# Side-chain swaps in a minibinder against a cyclic nucleotide-binding domain-containing protein

The target was a cyclic nucleotide-binding domain-containing protein from Nocardioidaceae.

Target sequence: MRRDRFAPDPETIARLKELSGLNDNDVQKVAELGRLVHLPDSWSLILETTPADAAYYILEGEVSVRRGGEEVATLGPGTFIGEAAIMNHSIRSAAVVTKTEVTALNFTPESGRELVAAVPSIGEAIAEADAERTADNAGE

Starting binder sequence: QPFSEDEREAMRKNLERYKKELEAEKGVEDVSWEEVFDYMIRKLYGYIFSENRLELMREVAEELAQ

Predicted structure:
Amino acid sequence: MRRDRFAPDPETIARLKELSGLNDNDVQKVAELGRLVHLPDSWSLILETTPADAAYYILEGEVSVRRGGEEVATLGPGTFIGEAAIMNHSIRSAAVVTKTEVTALNFTPESGRELVAAVPSIGEAIAEADAERTADNAGE
Amino acid sequence: QPFSEDEREAMRKNLERYKKELEAEKGVEDVSWEEVFDYMIRKLYGYIFSENRLELMREVAEELAQ
């Protein structure tokens, strides 16, 4: 590892591997590119109708996806949220608010692009999730 | 783009939460919202604050200050 003081936490590595099914090398890359965050309940991760500027991979906890004040989905461990910041740089028309305390890996547009370049299977998973959510919003 | 009431309510809850936390840490009763903002940014430093989140924080703090 090239970082001097930032080695990924073994617990984070283990949990990420459990949730993602990635091999050890790829799990290490994901954990190194992400930043571990601990967020309280009722925290707004993604603001509705704002430019996408962050993405998260949920390790623990639940989030509420909301449009126009209505909960349209609940997402839990093993899911990406805010993937538009990584893939399309497009605005999403949904807010995301934590329902519980949440532990997640946080990515900027820059670190997210590095992630997709380093671990293409993650990019495929992100694109699949984005397509599913876009199709659901378009009225199936 | 106006922020939704859900977003305002969530931010209000969090601003009040961190205000109380900071007051307890400093042993004082009435820290400014500016101090609370600085505290939140430092407390959640592994979390990237966007311009839109900072704007929401300011709007809600103004409501609370009345």
């Amino acid at each position: 590892m090239r970082r001097d003081r930032f080695a990924p936490d073994p617990e984070t590595i283990a949990r990420l591997k459990e949730l993602s099914g990635l091999n050890d090398n790829d799990v290490q890359k994901v954990a190194e590119l992400g930043r571990l965050v601990h967020l309280p309940d009722s925290w707004s991760l993604i603001l509705e109708t704002t430019p996408a500027d962050a993405a998260y991979y949920i390790l623990e906890g639940e989030v509420s996806v909301r449009r126009g004040g209505e909960e349209v989905a609940t997402l839990g461990p093993g899911t990406f949220i805010g993937e538009a910041a990584i893939m399309n740089h497009s605005i999403r028309s949904a807010a995301v608010v934590t329902k519980t305390e949440v532990t997640a890996l946080n990515f900027t547009p820059e670190s997210g692009r590095e992630l997709v370049a380093a671990v293409p299977s993650i990019g495929e998973a992100i694109a699949e999730a984005d397509a599913e959510r876009t199709a659901d919003n378009a009225g199936e | 783009q106006p922020f939704s009431e859900d977003e305002r309510e969530a931010m209000r809850k969090n601003l009040e939460r961190y205000k109380k936390e900071l007051e307890a840490e400093k042993g004082v009763e009435d820290v400014s919202w500016e101090e609370v903002f600085d505290y939140m940014i430092r407390k959640l430093y592994g979390y990237i604050f966007s311009e839109n989140r900072l704007e929401l924080m300011r709007e809600v703090a103004e409501e609370l200050a009345q």

Every structure and outcome below came from prediction, and none from a laboratory measurement.

## 1. Mutant N52D

N52D scored far below the starting design, which served as the first baseline. Binder N52, in helix 3, had rested against target T50, and the mutant could not be placed reliably. Aspartate has nearly the same shape as asparagine, so the negative charge or the missing amide donor was the likely cause.

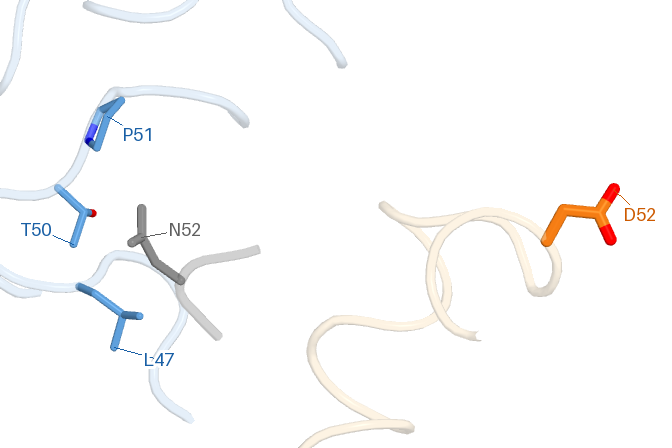
N52D laid onto the earlier design's pose near target L47, T50 and P51, with the old side chain gray, the new one orange and target residues blue. In every panel, a dashed line is a polar contact in that particular model; some don't hold up in repeat predictions, and the text doesn't count them.

## 2. Mutant F49L

F49L decreased predicted affinity. Binder F49, in the loop between helices 2 and 3, had packed against target W43, whereas the mutant's binding mode was uncertain. A smaller aliphatic side chain probably could not replace the broad ring against tryptophan.

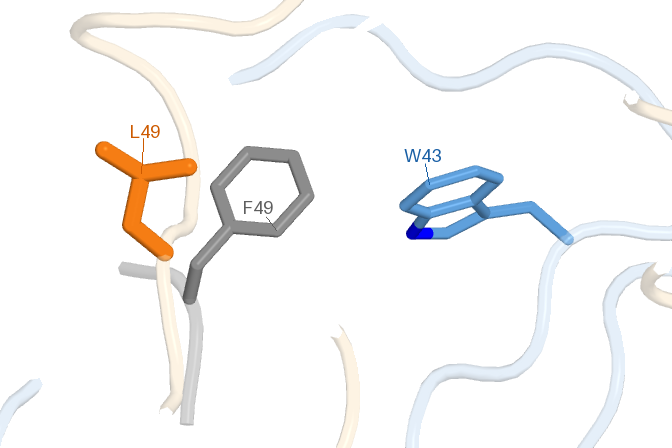
F49L beside target W43.

## 3. Mutant N14R

N14R was computed to be strongly unfavorable. From helix 1, binder N14 had hydrogen-bonded to the backbone of target S42 and lain against W43. No dependable pose emerged with arginine, suggesting that the site relied on a compact amide meeting the backbone at close range.

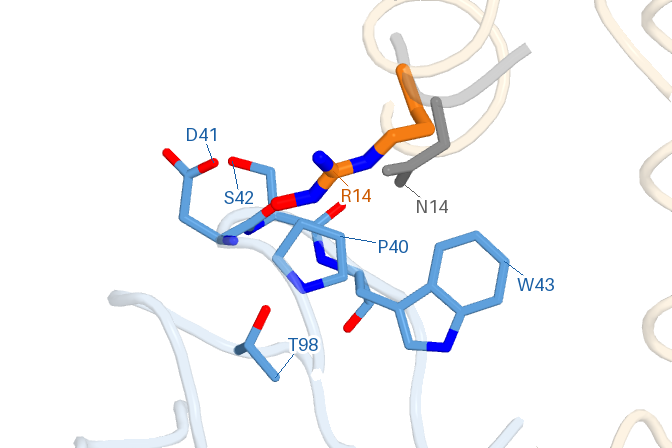
N14R with target P40, D41, S42, W43 and T98.

## 4. Mutant E7F

E7F came out behind in the prediction. Binder E7, in helix 1, had contacted target L47 and hydrogen-bonded to the backbone of E48. The mutant's placement was unresolved. Phenylalanine cannot make that bond, and its hydrophobic bulk apparently offered no compensation.

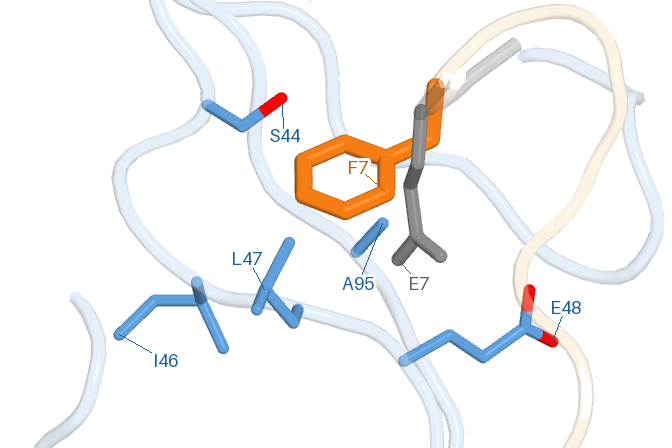
E7F laid onto the earlier design's pose near target S44, I46, L47, E48 and A95.

## 5. Mutant N14L

With N14L, the binder scored below the baseline. The model again found no convincing arrangement for the complex. Leucine is close to asparagine in size but has no polar group for the backbone of target S42, so the two swaps together pointed to a need for both short reach and hydrogen bonding.

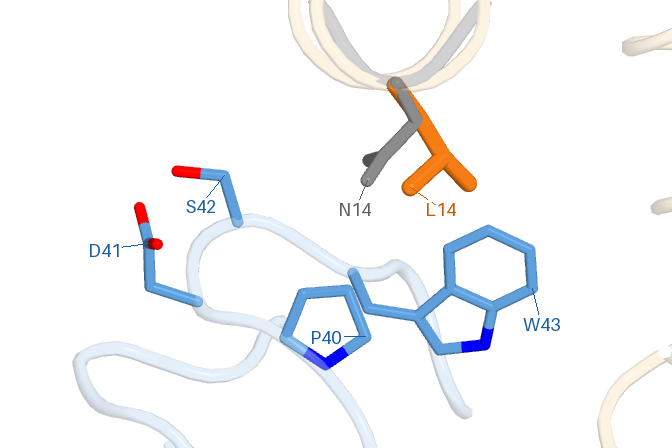
N14L laid onto the earlier design's pose near target P40, D41, S42 and W43.

## 6. Mutant Y47F

Y47F increased predicted affinity by a large margin and became the baseline. In the binder loop, Y47 had packed against target L39, W43 and Y56 and hydrogen-bonded to the last two. Phenylalanine kept all the packing without those bonds. The backbone of binder G46 also gained a hydrogen bond to target N106, and binder R53 came against target L47. The hydroxyl may have cost more to bury than its bonds returned, or its removal may have let the loop settle more closely.

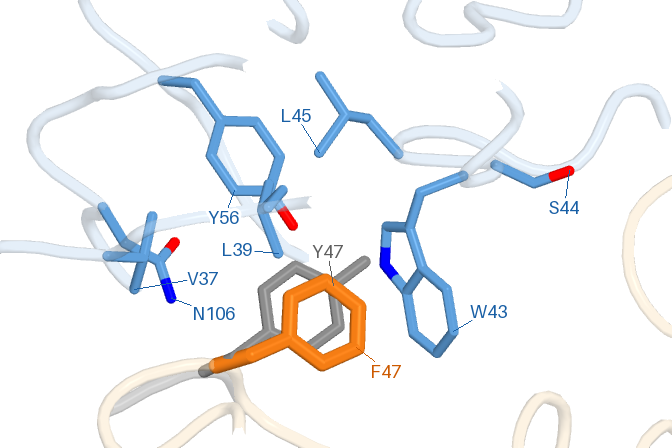
Y47F among target V37, L39, W43, S44, L45, Y56 and N106.

## 7. Mutant R17I

Predicted affinity fell sharply with R17I. Binder R17, in helix 1, had lain against target P40 and held D41 through a salt bridge and a backbone hydrogen bond. Isoleucine made no consistent contact. Binder F47 also lost target L39, and the backbone bond to target N106 shifted from binder G46 to I48. The site appeared to need arginine's length and positive charge.

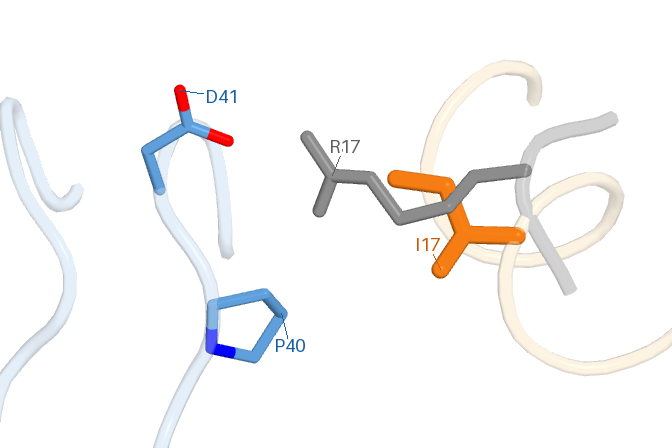
R17I near target P40 and D41.

## 8. Mutant S50G

S50G scored far below the baseline. Binder S50, in the loop before helix 3, had hydrogen-bonded to target D53, and the glycine mutant had no well-defined pose. Both the missing hydroxyl and a more flexible loop could have contributed.

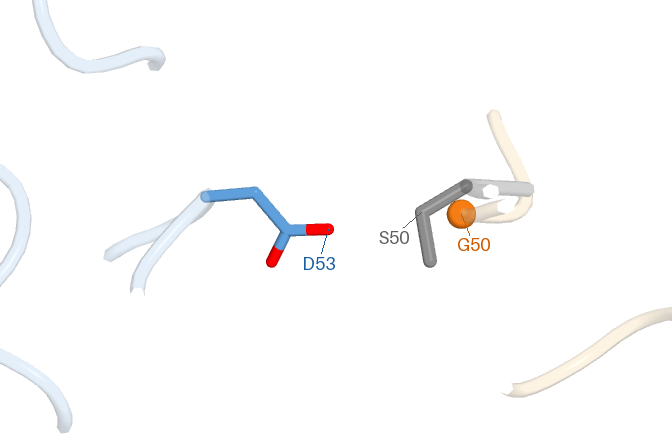
S50G near target D53.

## 9. Mutant R17E

R17E came out far behind in the prediction. Glutamate kept none of arginine's contacts with target P40 and D41, and the bond from binder G46 to target N106 disappeared. Repulsion from D41 was plausible, but uncharged isoleucine had also fared badly, making the loss of arginine's interactions the likelier shared cause.

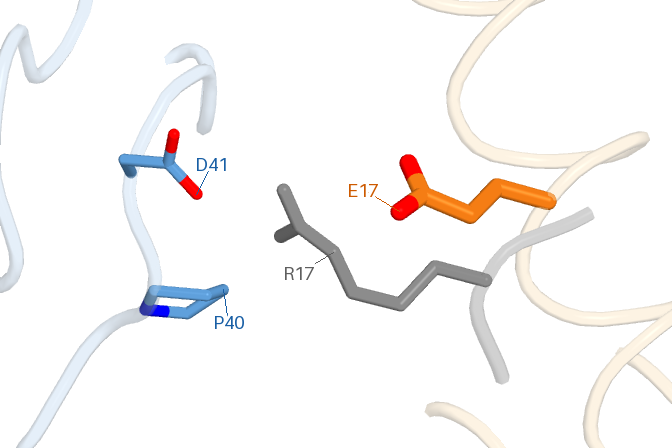
R17E near target P40 and D41.

## 10. Mutant A10L

A10L was computed to be favorable and joined Y47F in the baseline. Binder A10, in helix 1, had only grazed target S42 and S44. Leucine packed against S42 and reached V97 on a target strand, presumably filling space that alanine had left open with a nonpolar side chain suited to valine.

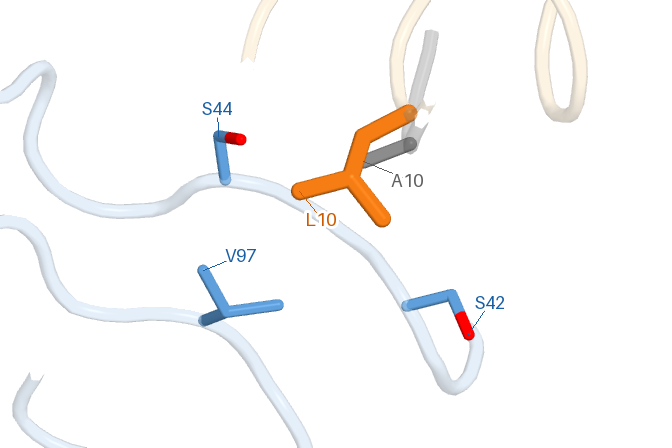
A10L with target S42, S44 and V97.

## 11. Mutant G46D

G46D caused a large decrease in predicted affinity. Binder G46 had sat in the loop, just skimming target strand residues R35, L36, V37 and N106. With aspartate, the complex could not be modelled with confidence despite the nearby arginine. There may have been no room for the side chain, or the loop may have required a backbone shape that favors glycine.

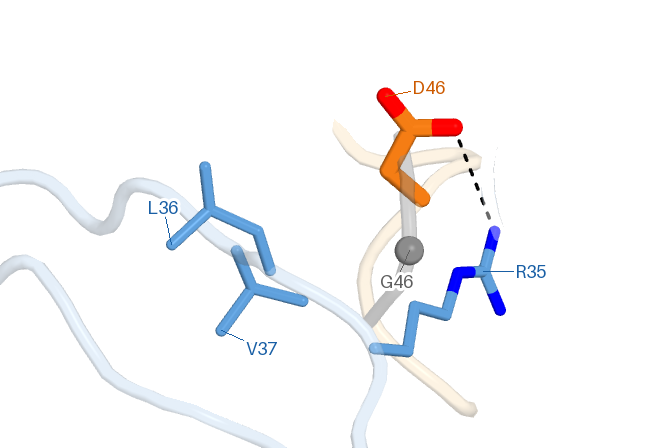
G46D beside target R35, L36 and V37.

## 12. Mutant F49V

The F49V mutant scored below the baseline. Valine did not maintain the contact that binder F49 had made with target W43, and found no lasting alternative. Together with F49L, this suggested that the position needed the size or flat face of an aromatic ring.

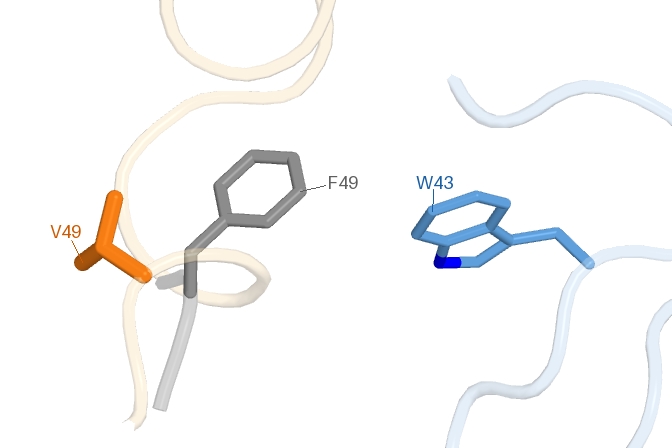
F49V near target W43.

## 13. Mutant E7D

E7D came out ahead in the prediction and was carried forward with Y47F/A10L. Aspartate preserved the packing on target L47 and the hydrogen bond to the E48 backbone, but no longer held its charge close to the E48 side chain. Binder S4 gained packing and a hydrogen bond with target E48, although binder D6 now lay near that same negative charge. The shorter acid probably kept the bond that phenylalanine could not make while easing local repulsion.

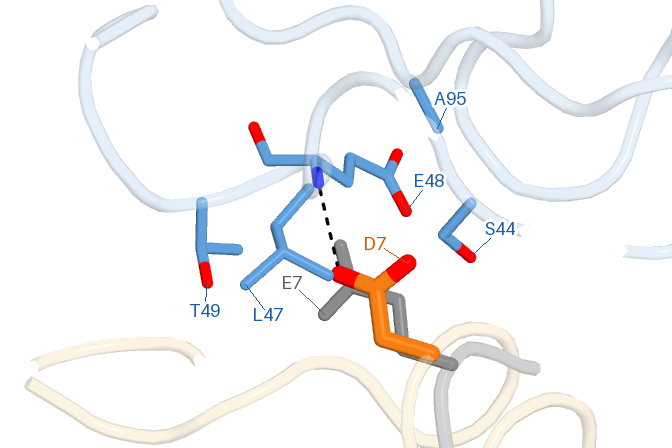
E7D with target S44, L47, E48, T49 and A95.

## 14. Mutant L56K

L56K was strongly unfavorable in the calculation. Binder L56, in helix 3, had formed a hydrophobic contact with target L47, and the mutant lacked a trustworthy pose. Lysine likely placed a charge where two nonpolar surfaces had met.

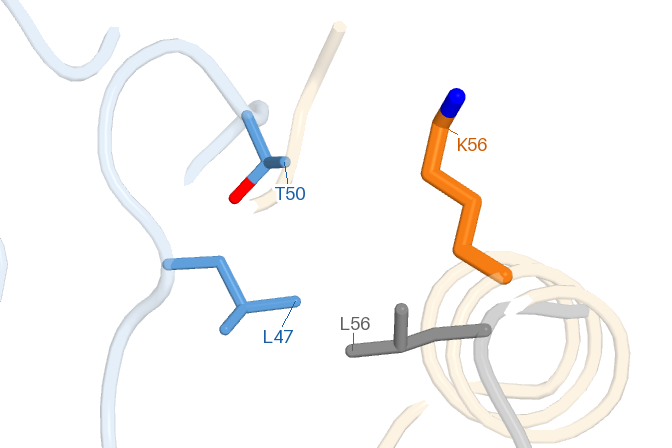
L56K near target L47 and T50.

## 15. Mutant L44I

Predicted affinity decreased with L44I. At the start of the binder loop, L44 had touched both target L39 and W43, while isoleucine kept only W43. Binder R17 also lost its packing on target P40, though binder R53 gained contact with target L47. Branching nearer the backbone seemed to fit less well, even at identical size.

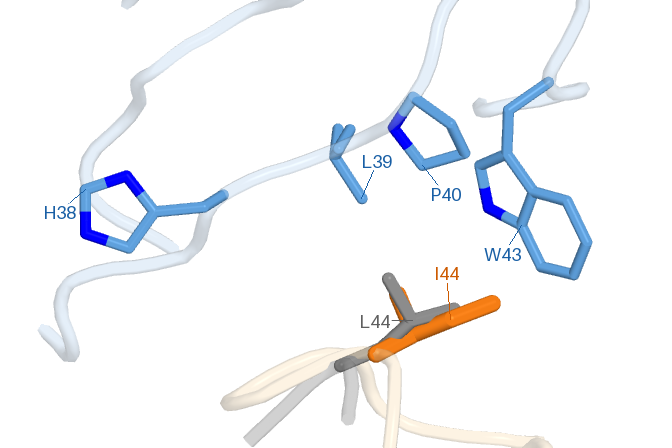
L44I with target H38, L39, P40 and W43.

## 16. Mutant P2K

P2K scored about level with the baseline and was not retained. Near the binder's N-terminus, both residues hydrogen-bonded through their backbone to target T49. Lysine added packing on target T50, while binder D6 lost its bond to the target G69 backbone. These changes may have offset each other or mattered little.

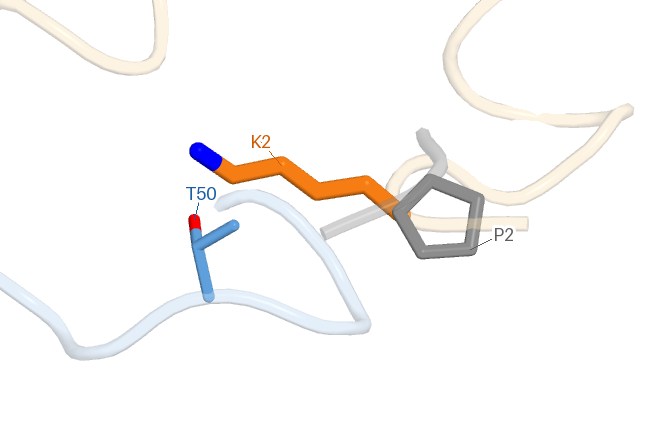
P2K beside target T50.

## 17. Mutant D6F

D6F left predicted affinity essentially unchanged, and the baseline stood. Binder D6, in helix 1, had hydrogen-bonded to the backbone of target G69 while lying near the like charge of E48. Phenylalanine instead packed against target R66, A95 and V97, but binder D7 now pressed against target E48, bringing two acids together again. The new packing may simply have balanced that repulsion and the lost bond.

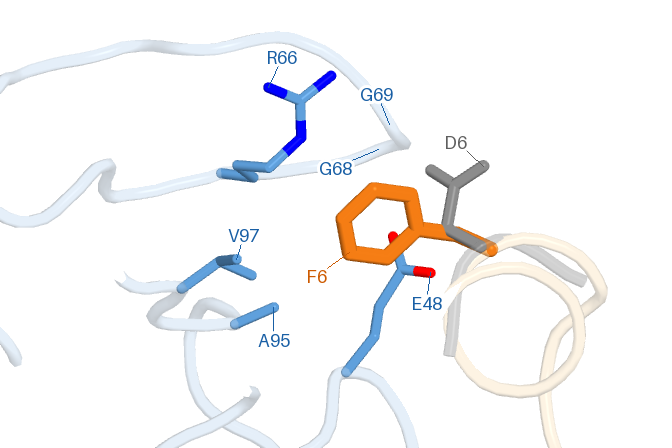
D6F with target E48, R66, G68, G69, A95 and V97.

## Final design

The best design was E7D/A10L/Y47F. It scored far above the start, and its interface was predicted with confidence.

Final binder sequence: QPFSEDDRELMRKNLERYKKELEAEKGVEDVSWEEVFDYMIRKLYGFIFSENRLELMREVAEELAQ

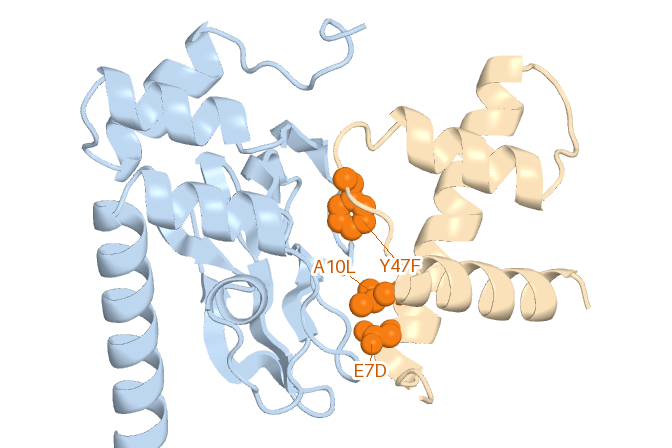
The whole final complex, with the target pale blue, the binder pale orange and side chains that differ from the start shown as orange spheres.

## What the predictions favored

The modelled interface centered on target W43, surrounded by binder N14, M40, L44, F47 and F49. The predictions favored phenylalanine over tyrosine at binder position 47, an aromatic ring at 49 and leucine over isoleucine at 44. Leucine also suited binder position 10, against target V97, and position 56, against target L47.

Around this packing, the preferred polar residues on the binder were a short acid at 7 for the target E48 backbone, asparagine at 14 for the S42 backbone, arginine at 17 for D41 and serine at 50 for D53. Binder positions 2 and 6 tolerated the swaps tried without gain.

The predictions argued against removing these polar anchors, shrinking binder F49, or introducing charge at binder G46, N52 or L56. Added hydrophobic surface helped where it appeared to fill a gap, but not where it replaced a polar anchor.